Mutants of a nanobody designed against ribosomal protein bL21

The target was the bacterial large ribosomal subunit protein bL21: MDKFAVIRIGGKQYRVSEGEEILVDKLTDLKTLPEVLLIADGEKVEIGKPVLTKSKVTLKVVTEVEKGEKIDIFKYKAKSRERRHVGFRPKYTRLLVQKISN

The starting nanobody, numbered sequentially rather than by an antibody scheme, was: QVQLVESGGGLVQPGGSLRLSCAASGFTFSDSEMNWVRQPPGKGLEWVSDINPSGGSTTYADSVEGRFTIIRDNDKKMVYLQMTSLKTEDTAVYYCARGEVINLNNIFLEVLKYEGQGTQVTVSS

Structure prediction before any mutation:
Amino acid sequence: MDKFAVIRIGGKQYRVSEGEEILVDKLTDLKTLPEVLLIADGEKVEIGKPVLTKSKVTLKVVTEVEKGEKIDIFKYKAKSRERRHVGFRPKYTRLLVQKISN
Amino acid sequence: QVQLVESGGGLVQPGGSLRLSCAASGFTFSDSEMNWVRQPPGKGLEWVSDINPSGGSTTYADSVEGRFTIIRDNDKKMVYLQMTSLKTEDTAVYYCARGEVINLNNIFLEVLKYEGQGTQVTVSS
Repeated sequence: MDKFAVIRIGGKQYRVSEGEEILVDKLTDLKTLPEVLLIADGEKVEIGKPVLTKSKVTLKVVTEVEKGEKIDIFKYKAKSRERRHVGFRPKYTRLLVQKISN
Repeated sequence: QVQLVESGGGLVQPGGSLRLSCAASGFTFSDSEMNWVRQPPGKGLEWVSDINPSGGSTTYADSVEGRFTIIRDNDKKMVYLQMTSLKTEDTAVYYCARGEVINLNNIFLEVLKYEGQGTQVTVSS
């Protein structure tokens, strides 16, 4: 696939192609409006300064809140050398990248 | 009260055909983009197909293109998914979903809303 875009959502950047699903931080916590930074279509590259205003990316929110895999957080007590297991599940939004238009 | 009712699922052999139906009520159906989304056993939701409000534009996931056809009837407030050449990997609960569009500058964000219980499709020999 030669065509892709770089988009910024929630302060993070994602390189995406049409038909790709991505997991982003839960959208309700976004601090910055989503932006299109760059589109590449074969050898032609359009780069935003800072953003592209005429290009569009169509996204479908397939799952608004999806809990990620459990992440074990270990705490060390140096004197006792004990480990403590603390579980955590980050929350994500699953997006389908449906269309990238110049 | 928004309502989507999926039906038409069943047990079918590989290579077979099924037609799923989705009856809609409680919203302006003719203004909505409609979608089919499926959930295979033990997996997350997987988008299958969409159709624009007029029915003139359809798109499909790569895995089903050429085998599935989405159709709408705005007079009857119905969406259909005609499935042919079914494979065992098509086994899933199928949901229809209406799209709610949020325009964020250069990003068109469509949120899929699931209102029904889905219909089970099982493809096995």

All structures were computer models, and every effect on binding was predicted from them rather than measured.

The binder bearing Asn103→Glu was predicted to hold the target better than the starting design. Neither side chain made steady contact with the target, so the benefit was probably indirect. Nearby, binder Asn105 came to rest against target Leu33 and hydrogen-bonded to the backbone of Pro34, while binder Ile107 reached target Ile7. This mutant became the reference, the design on which further mutations were made and judged.

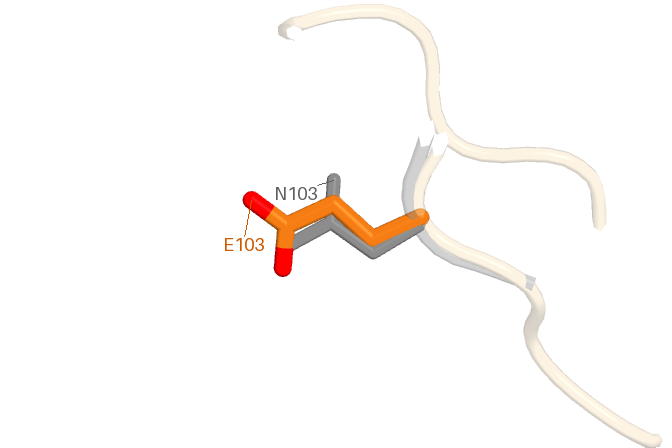
Asn103→Glu, with the old side chain gray and the new one orange; target residues, blue in close-ups, are too distant to appear here. Dashes in these pictures mark polar contacts in a single prediction; some don't hold up in repeat predictions, and the text doesn't count them.

Checked in silico, Asn106→Asp looked like a severe downgrade and was set aside. Asn106 had lain against target Thr53 and Ser55, hydrogen-bonding to the Ser55 side chain and the backbones of Leu52 and Ser55. The mutant could not be placed reliably on the target. Aspartate has nearly the same shape but cannot donate hydrogen bonds, and its charge was probably unwelcome beside backbone carbonyls.

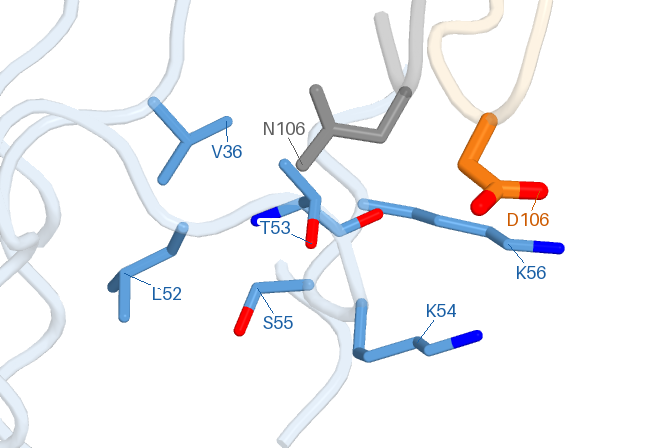
Asn106→Asp with target Val36 and the stretch from Leu52 to Lys56.

Introducing Asn105→Tyr lowered the predicted affinity, and the reference stood. The tyrosine leaned on target Val51, giving up the asparagine's contact with Leu33 and its hydrogen bond to the Pro34 backbone. Binder Asn106 gained contact with target Val36, but binder Ile107 lost target Ile7. The new packing apparently did not repay these losses.

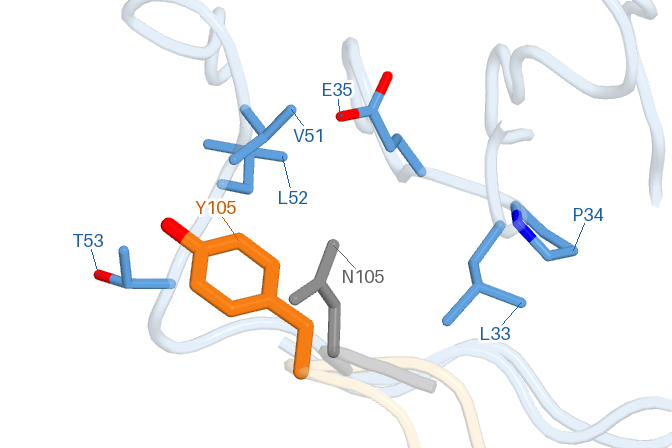
Asn105→Tyr with target residues including Leu33, Pro34 and Val51.

The binder carrying Leu112→Gly was expected to bind far more weakly than the reference and was dropped. Leu112 had formed a main-chain hydrogen bond with Val61, in a target strand. Glycine could in principle do the same, so that contact did not explain why the mutant lacked a dependable binding mode. Its greater flexibility may have made the pairing harder to maintain.

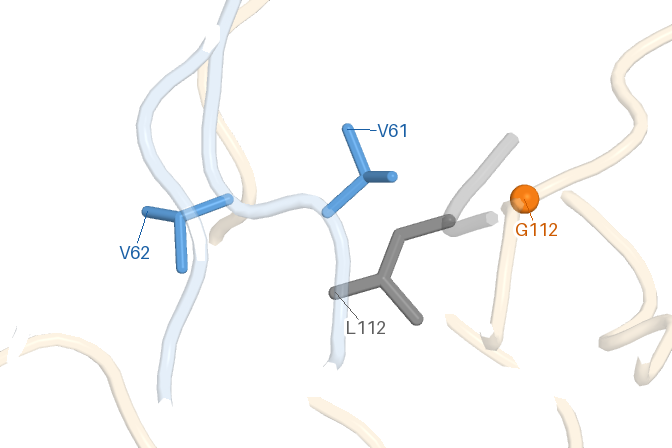
Leu112→Gly beside target Val61 and Val62.

In the calculations, Tyr114→Lys appeared to be a large step down, and tyrosine was retained. It had hydrogen-bonded to the backbone of target Val62, whereas the mutant gave no trustworthy complex. A rigid ring presumably positioned the hydroxyl in a way that a flexible, charged side chain could not imitate.

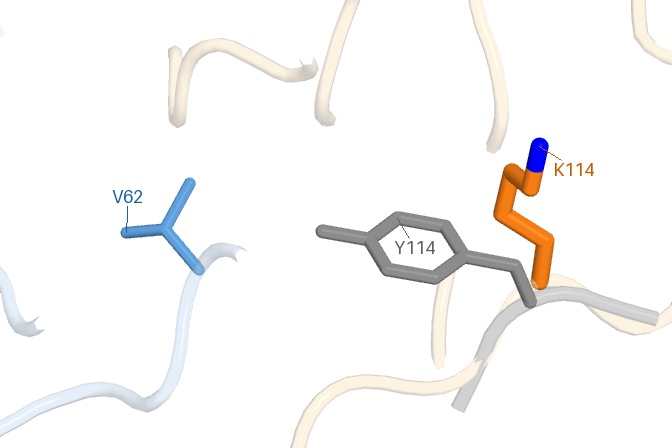
Tyr114→Lys beside target Val62.

Introducing Asn105→Gln reduced the computed affinity, leaving the reference unchanged. Glutamine only grazed target Leu33 and lacked the hydrogen bond to the Pro34 backbone, and binder Ile107 again lost target Ile7. Since the amide was preserved, the extra methylene probably carried it out of position. As with tyrosine, a larger residue seemed to fit this arrangement less well.

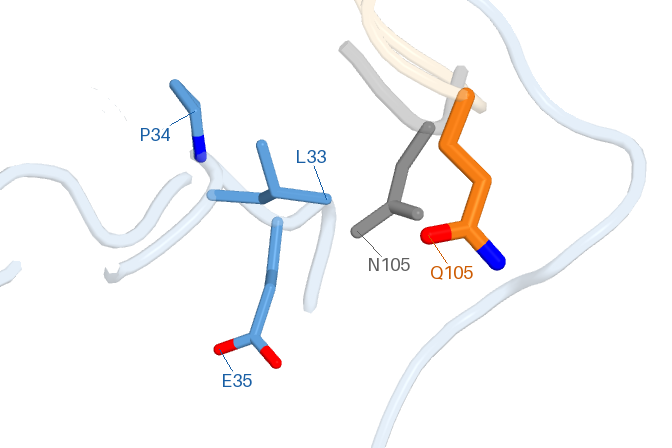
Asn105→Gln with target Leu33, Pro34 and Glu35.

With Leu109→Arg, the binder was predicted to adhere much less well than the reference, so leucine stayed. It had rested against Leu59 on a target strand, and no convincing placement emerged for the mutant. The likely difficulty was fitting a long, charged side chain against a nonpolar surface.

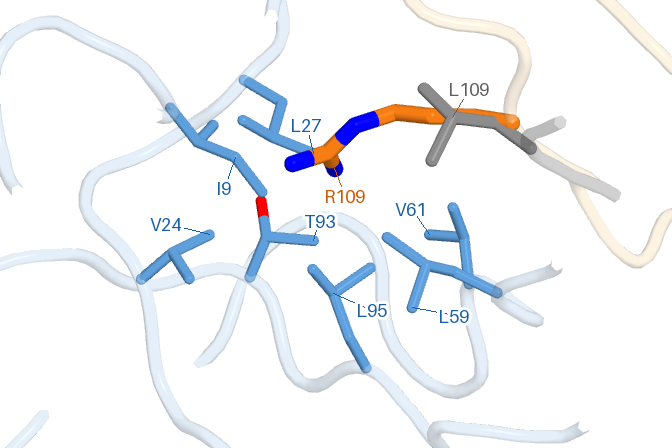
Leu109→Arg, laid onto the reference pose, with target residues including Leu27, Leu59 and Val61.

Assessed computationally, Glu110→Tyr looked far worse and was not kept. Glu110 had formed a salt bridge with target Lys60 while its main chain paired with Leu59 and Val61 on either side. The mutant's position on the target was uncertain. Tyrosine cannot supply the negative charge, which may have helped hold the backbones in register.

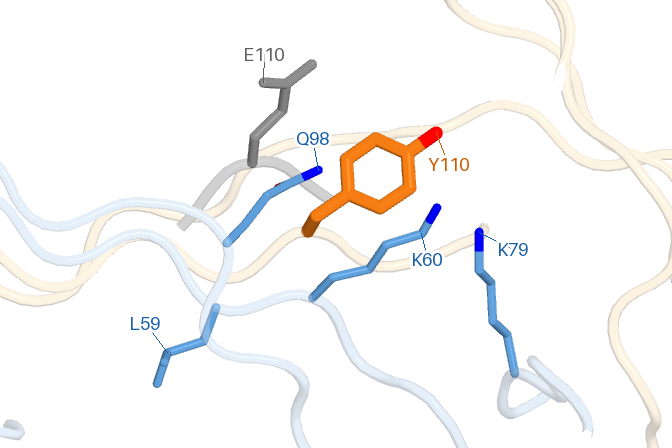
Glu110→Tyr with target Leu59, Lys60, Lys79 and Gln98.

Introducing Asp50→Asn sharply lowered the predicted affinity, and the reference was retained. Asp50 had also formed a salt bridge with target Lys60, besides packing against it and hydrogen-bonding to Gln98. No reliable complex was obtained with the amide. Because asparagine keeps the size and can still form hydrogen bonds, the lost charge was the likeliest cause.

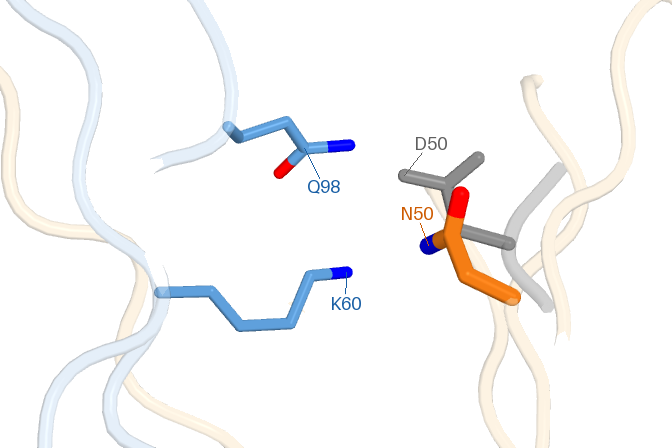
Asp50→Asn with target Lys60 and Gln98.

The binder bearing Leu104→Ile was modelled as binding far worse than the reference and was discarded. Leu104 had nestled against target Leu33 and Pro34, but the isoleucine mutant had no well-defined placement. The isomers are similarly hydrophobic, which pointed to shape: branching next to the backbone may have disturbed the loop.

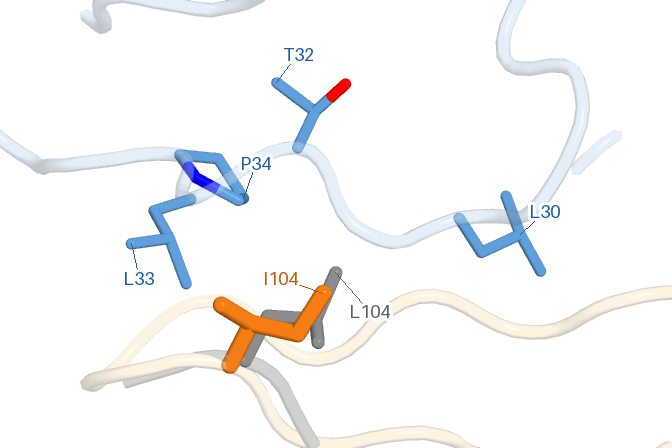
Leu104→Ile with target Leu30, Thr32, Leu33 and Pro34.

Checked in silico, Asp50→Arg looked like a major loss, and aspartate remained. The model could not settle the mutant on the target. Arginine would bring bulk and positive charge to where aspartate had engaged target Lys60 and Gln98. Together with the asparagine result, this suggested a need for an acidic residue.

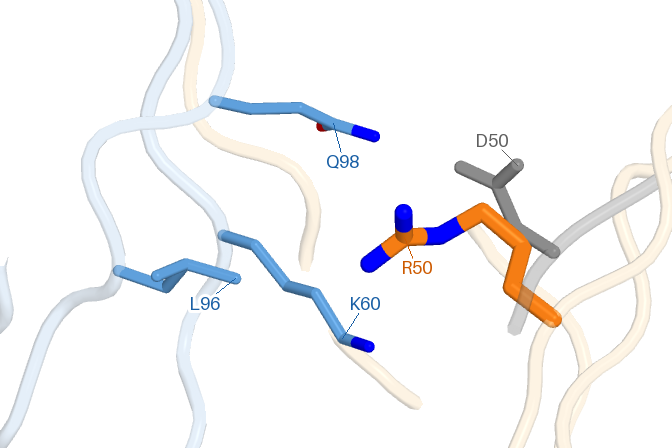
Asp50→Arg with target Lys60, Leu96 and Gln98.

Introducing Ile107→Asn greatly reduced the expected affinity, so it was not carried forward. Ile107 had sat among target Ile7, Pro34, Glu35, Val36 and Leu59, a largely nonpolar patch. The mutant yielded no credible interface, plausibly because an amide buried there would shed water without finding replacement partners.

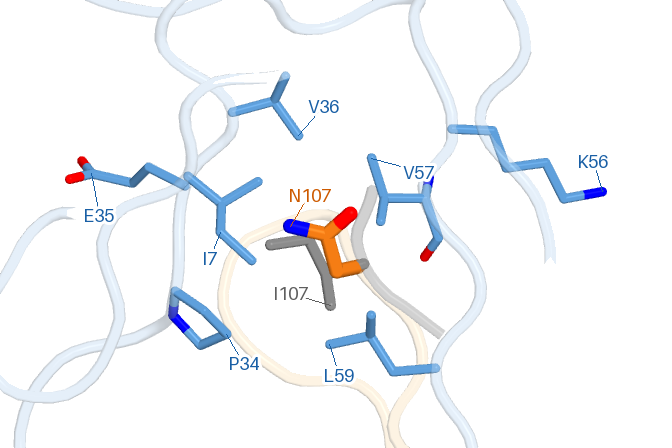
Ile107→Asn, laid onto the reference pose, with target residues including Ile7, Pro34, Val36 and Leu59.

The binder carrying Leu104→Asn was predicted to bind more tightly and became the reference, retaining Glu103. Asn104 still touched target Leu33, no longer met Pro34, and hydrogen-bonded through its backbone to Lys56. Binder Ile102 now lay against target Leu30 and Leu33, and binder Glu103 formed a salt bridge with target Lys56. In exchange, binder Glu33 lost its salt bridge to target Lys60, and binder Asn105 released target Leu33 and Pro34. Asparagine tolerates backbone conformations that isoleucine disfavors, so a rearranged loop could account for their opposite outcomes.

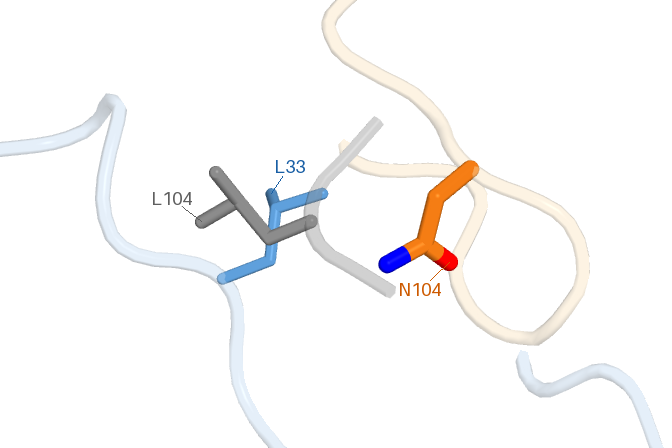
Leu104→Asn beside target Leu33, with the previous binder laid onto the new pose.

In the calculations, Glu33→Tyr looked like an upgrade, and it joined Glu103 and Asn104 in the reference. Binder Glu33 had already parted from target Lys60, and tyrosine likewise found no steady partner. The only gain was elsewhere, between binder Asn106 and target Val36, so the contacts did not clearly explain the result.

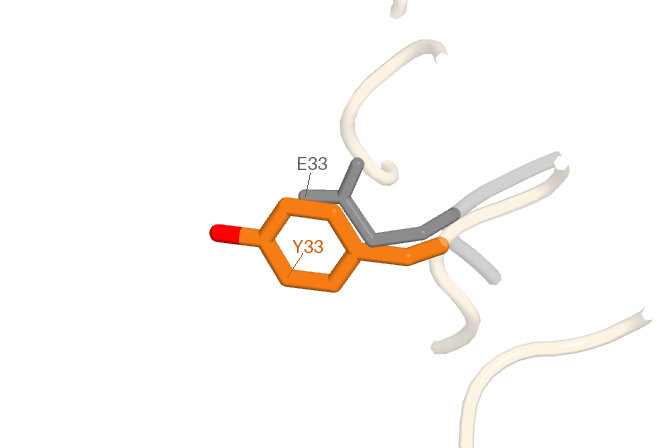
Glu33→Tyr, with no target residue near enough to be drawn.

Introducing Asn105→Pro left the predicted affinity about the same, and the reference kept asparagine. Both residues merely brushed target Ser55 and Lys56, although the mutant lost the hydrogen bond from the binder's Asn104 backbone to target Lys56. Unlike tyrosine and glutamine, proline was tested after Asn105 had left target Leu33 and Pro34, so there was probably less to lose.

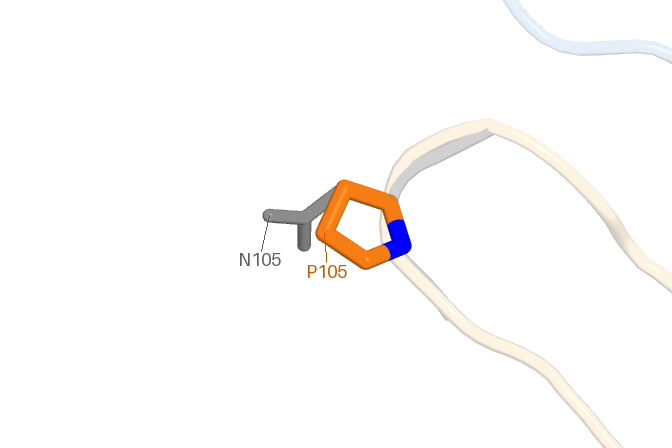
Asn105→Pro, with no target residue close enough to be shown.

The binder bearing Leu109→Arg, this time made from the updated reference, was again expected to bind far worse and was rejected. Leu109 now contacted target Leu33 and Val61 as well as Leu59, and the mutant could not be positioned with any certainty. This nonpolar site seemed to resist arginine in either arrangement of the loop.

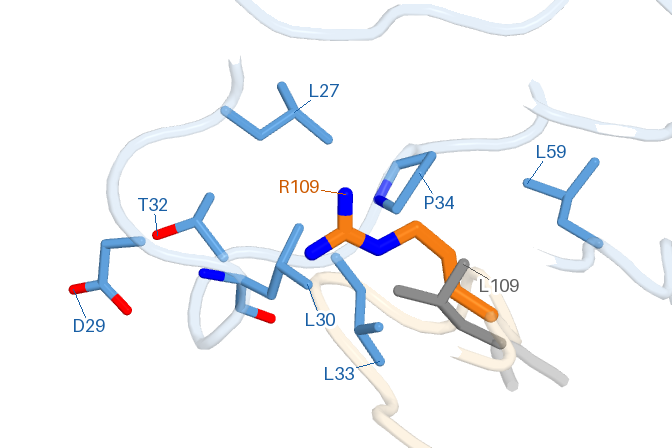
Leu109→Arg, laid onto the reference pose, with target residues including Leu30, Leu33 and Leu59.

The best design overall carried Glu33→Tyr/Asn103→Glu/Leu104→Asn. It had a confidently modelled interface and was predicted to bind far better than the starting nanobody. Its sequence was: QVQLVESGGGLVQPGGSLRLSCAASGFTFSDSYMNWVRQPPGKGLEWVSDINPSGGSTTYADSVEGRFTIIRDNDKKMVYLQMTSLKTEDTAVYYCARGEVIENNNIFLEVLKYEGQGTQVTVSS

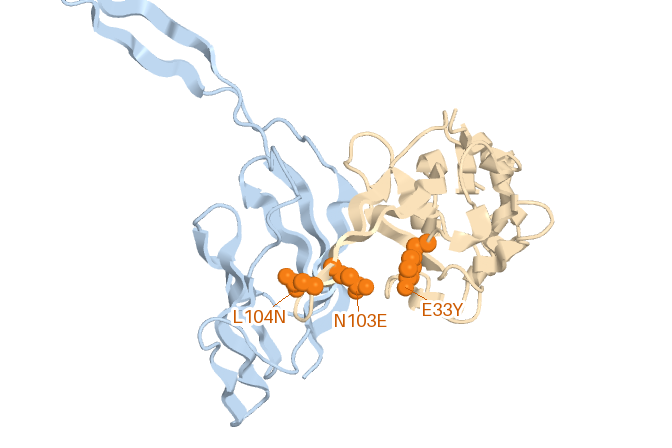
The whole final complex, with the target pale blue, the binder pale orange and the side chains that differ from the start as orange spheres.

The predictions favored a binder that paired its backbone, at Asn106, Phe108, Glu110 and Leu112, with the target strand at Val57, Leu59 and Val61. Complementary charges flanked this pairing: acidic binder residues at 50 and 110 met target Lys60, Glu103 met target Lys56, and Lys113 met target Glu64. Nonpolar binder side chains at 102, 107, 109 and 111 covered target Leu30, Leu33, Pro34, Val36, Leu59 and Val61. Asparagine at 106 and tyrosine at 114 supplied hydrogen bonds to the target backbone.

The models also preferred asparagine at binder position 104 and, for unclear reasons, tyrosine at 33, while tolerance at 105 appeared to depend on the surrounding loop. They argued against removing the negative charges facing target Lys60 and, in the binder, against aspartate at 106, asparagine at 107, arginine at 109, glycine at 112 and lysine at 114. Even a close relative could carry a large predicted cost, as isoleucine did at 104.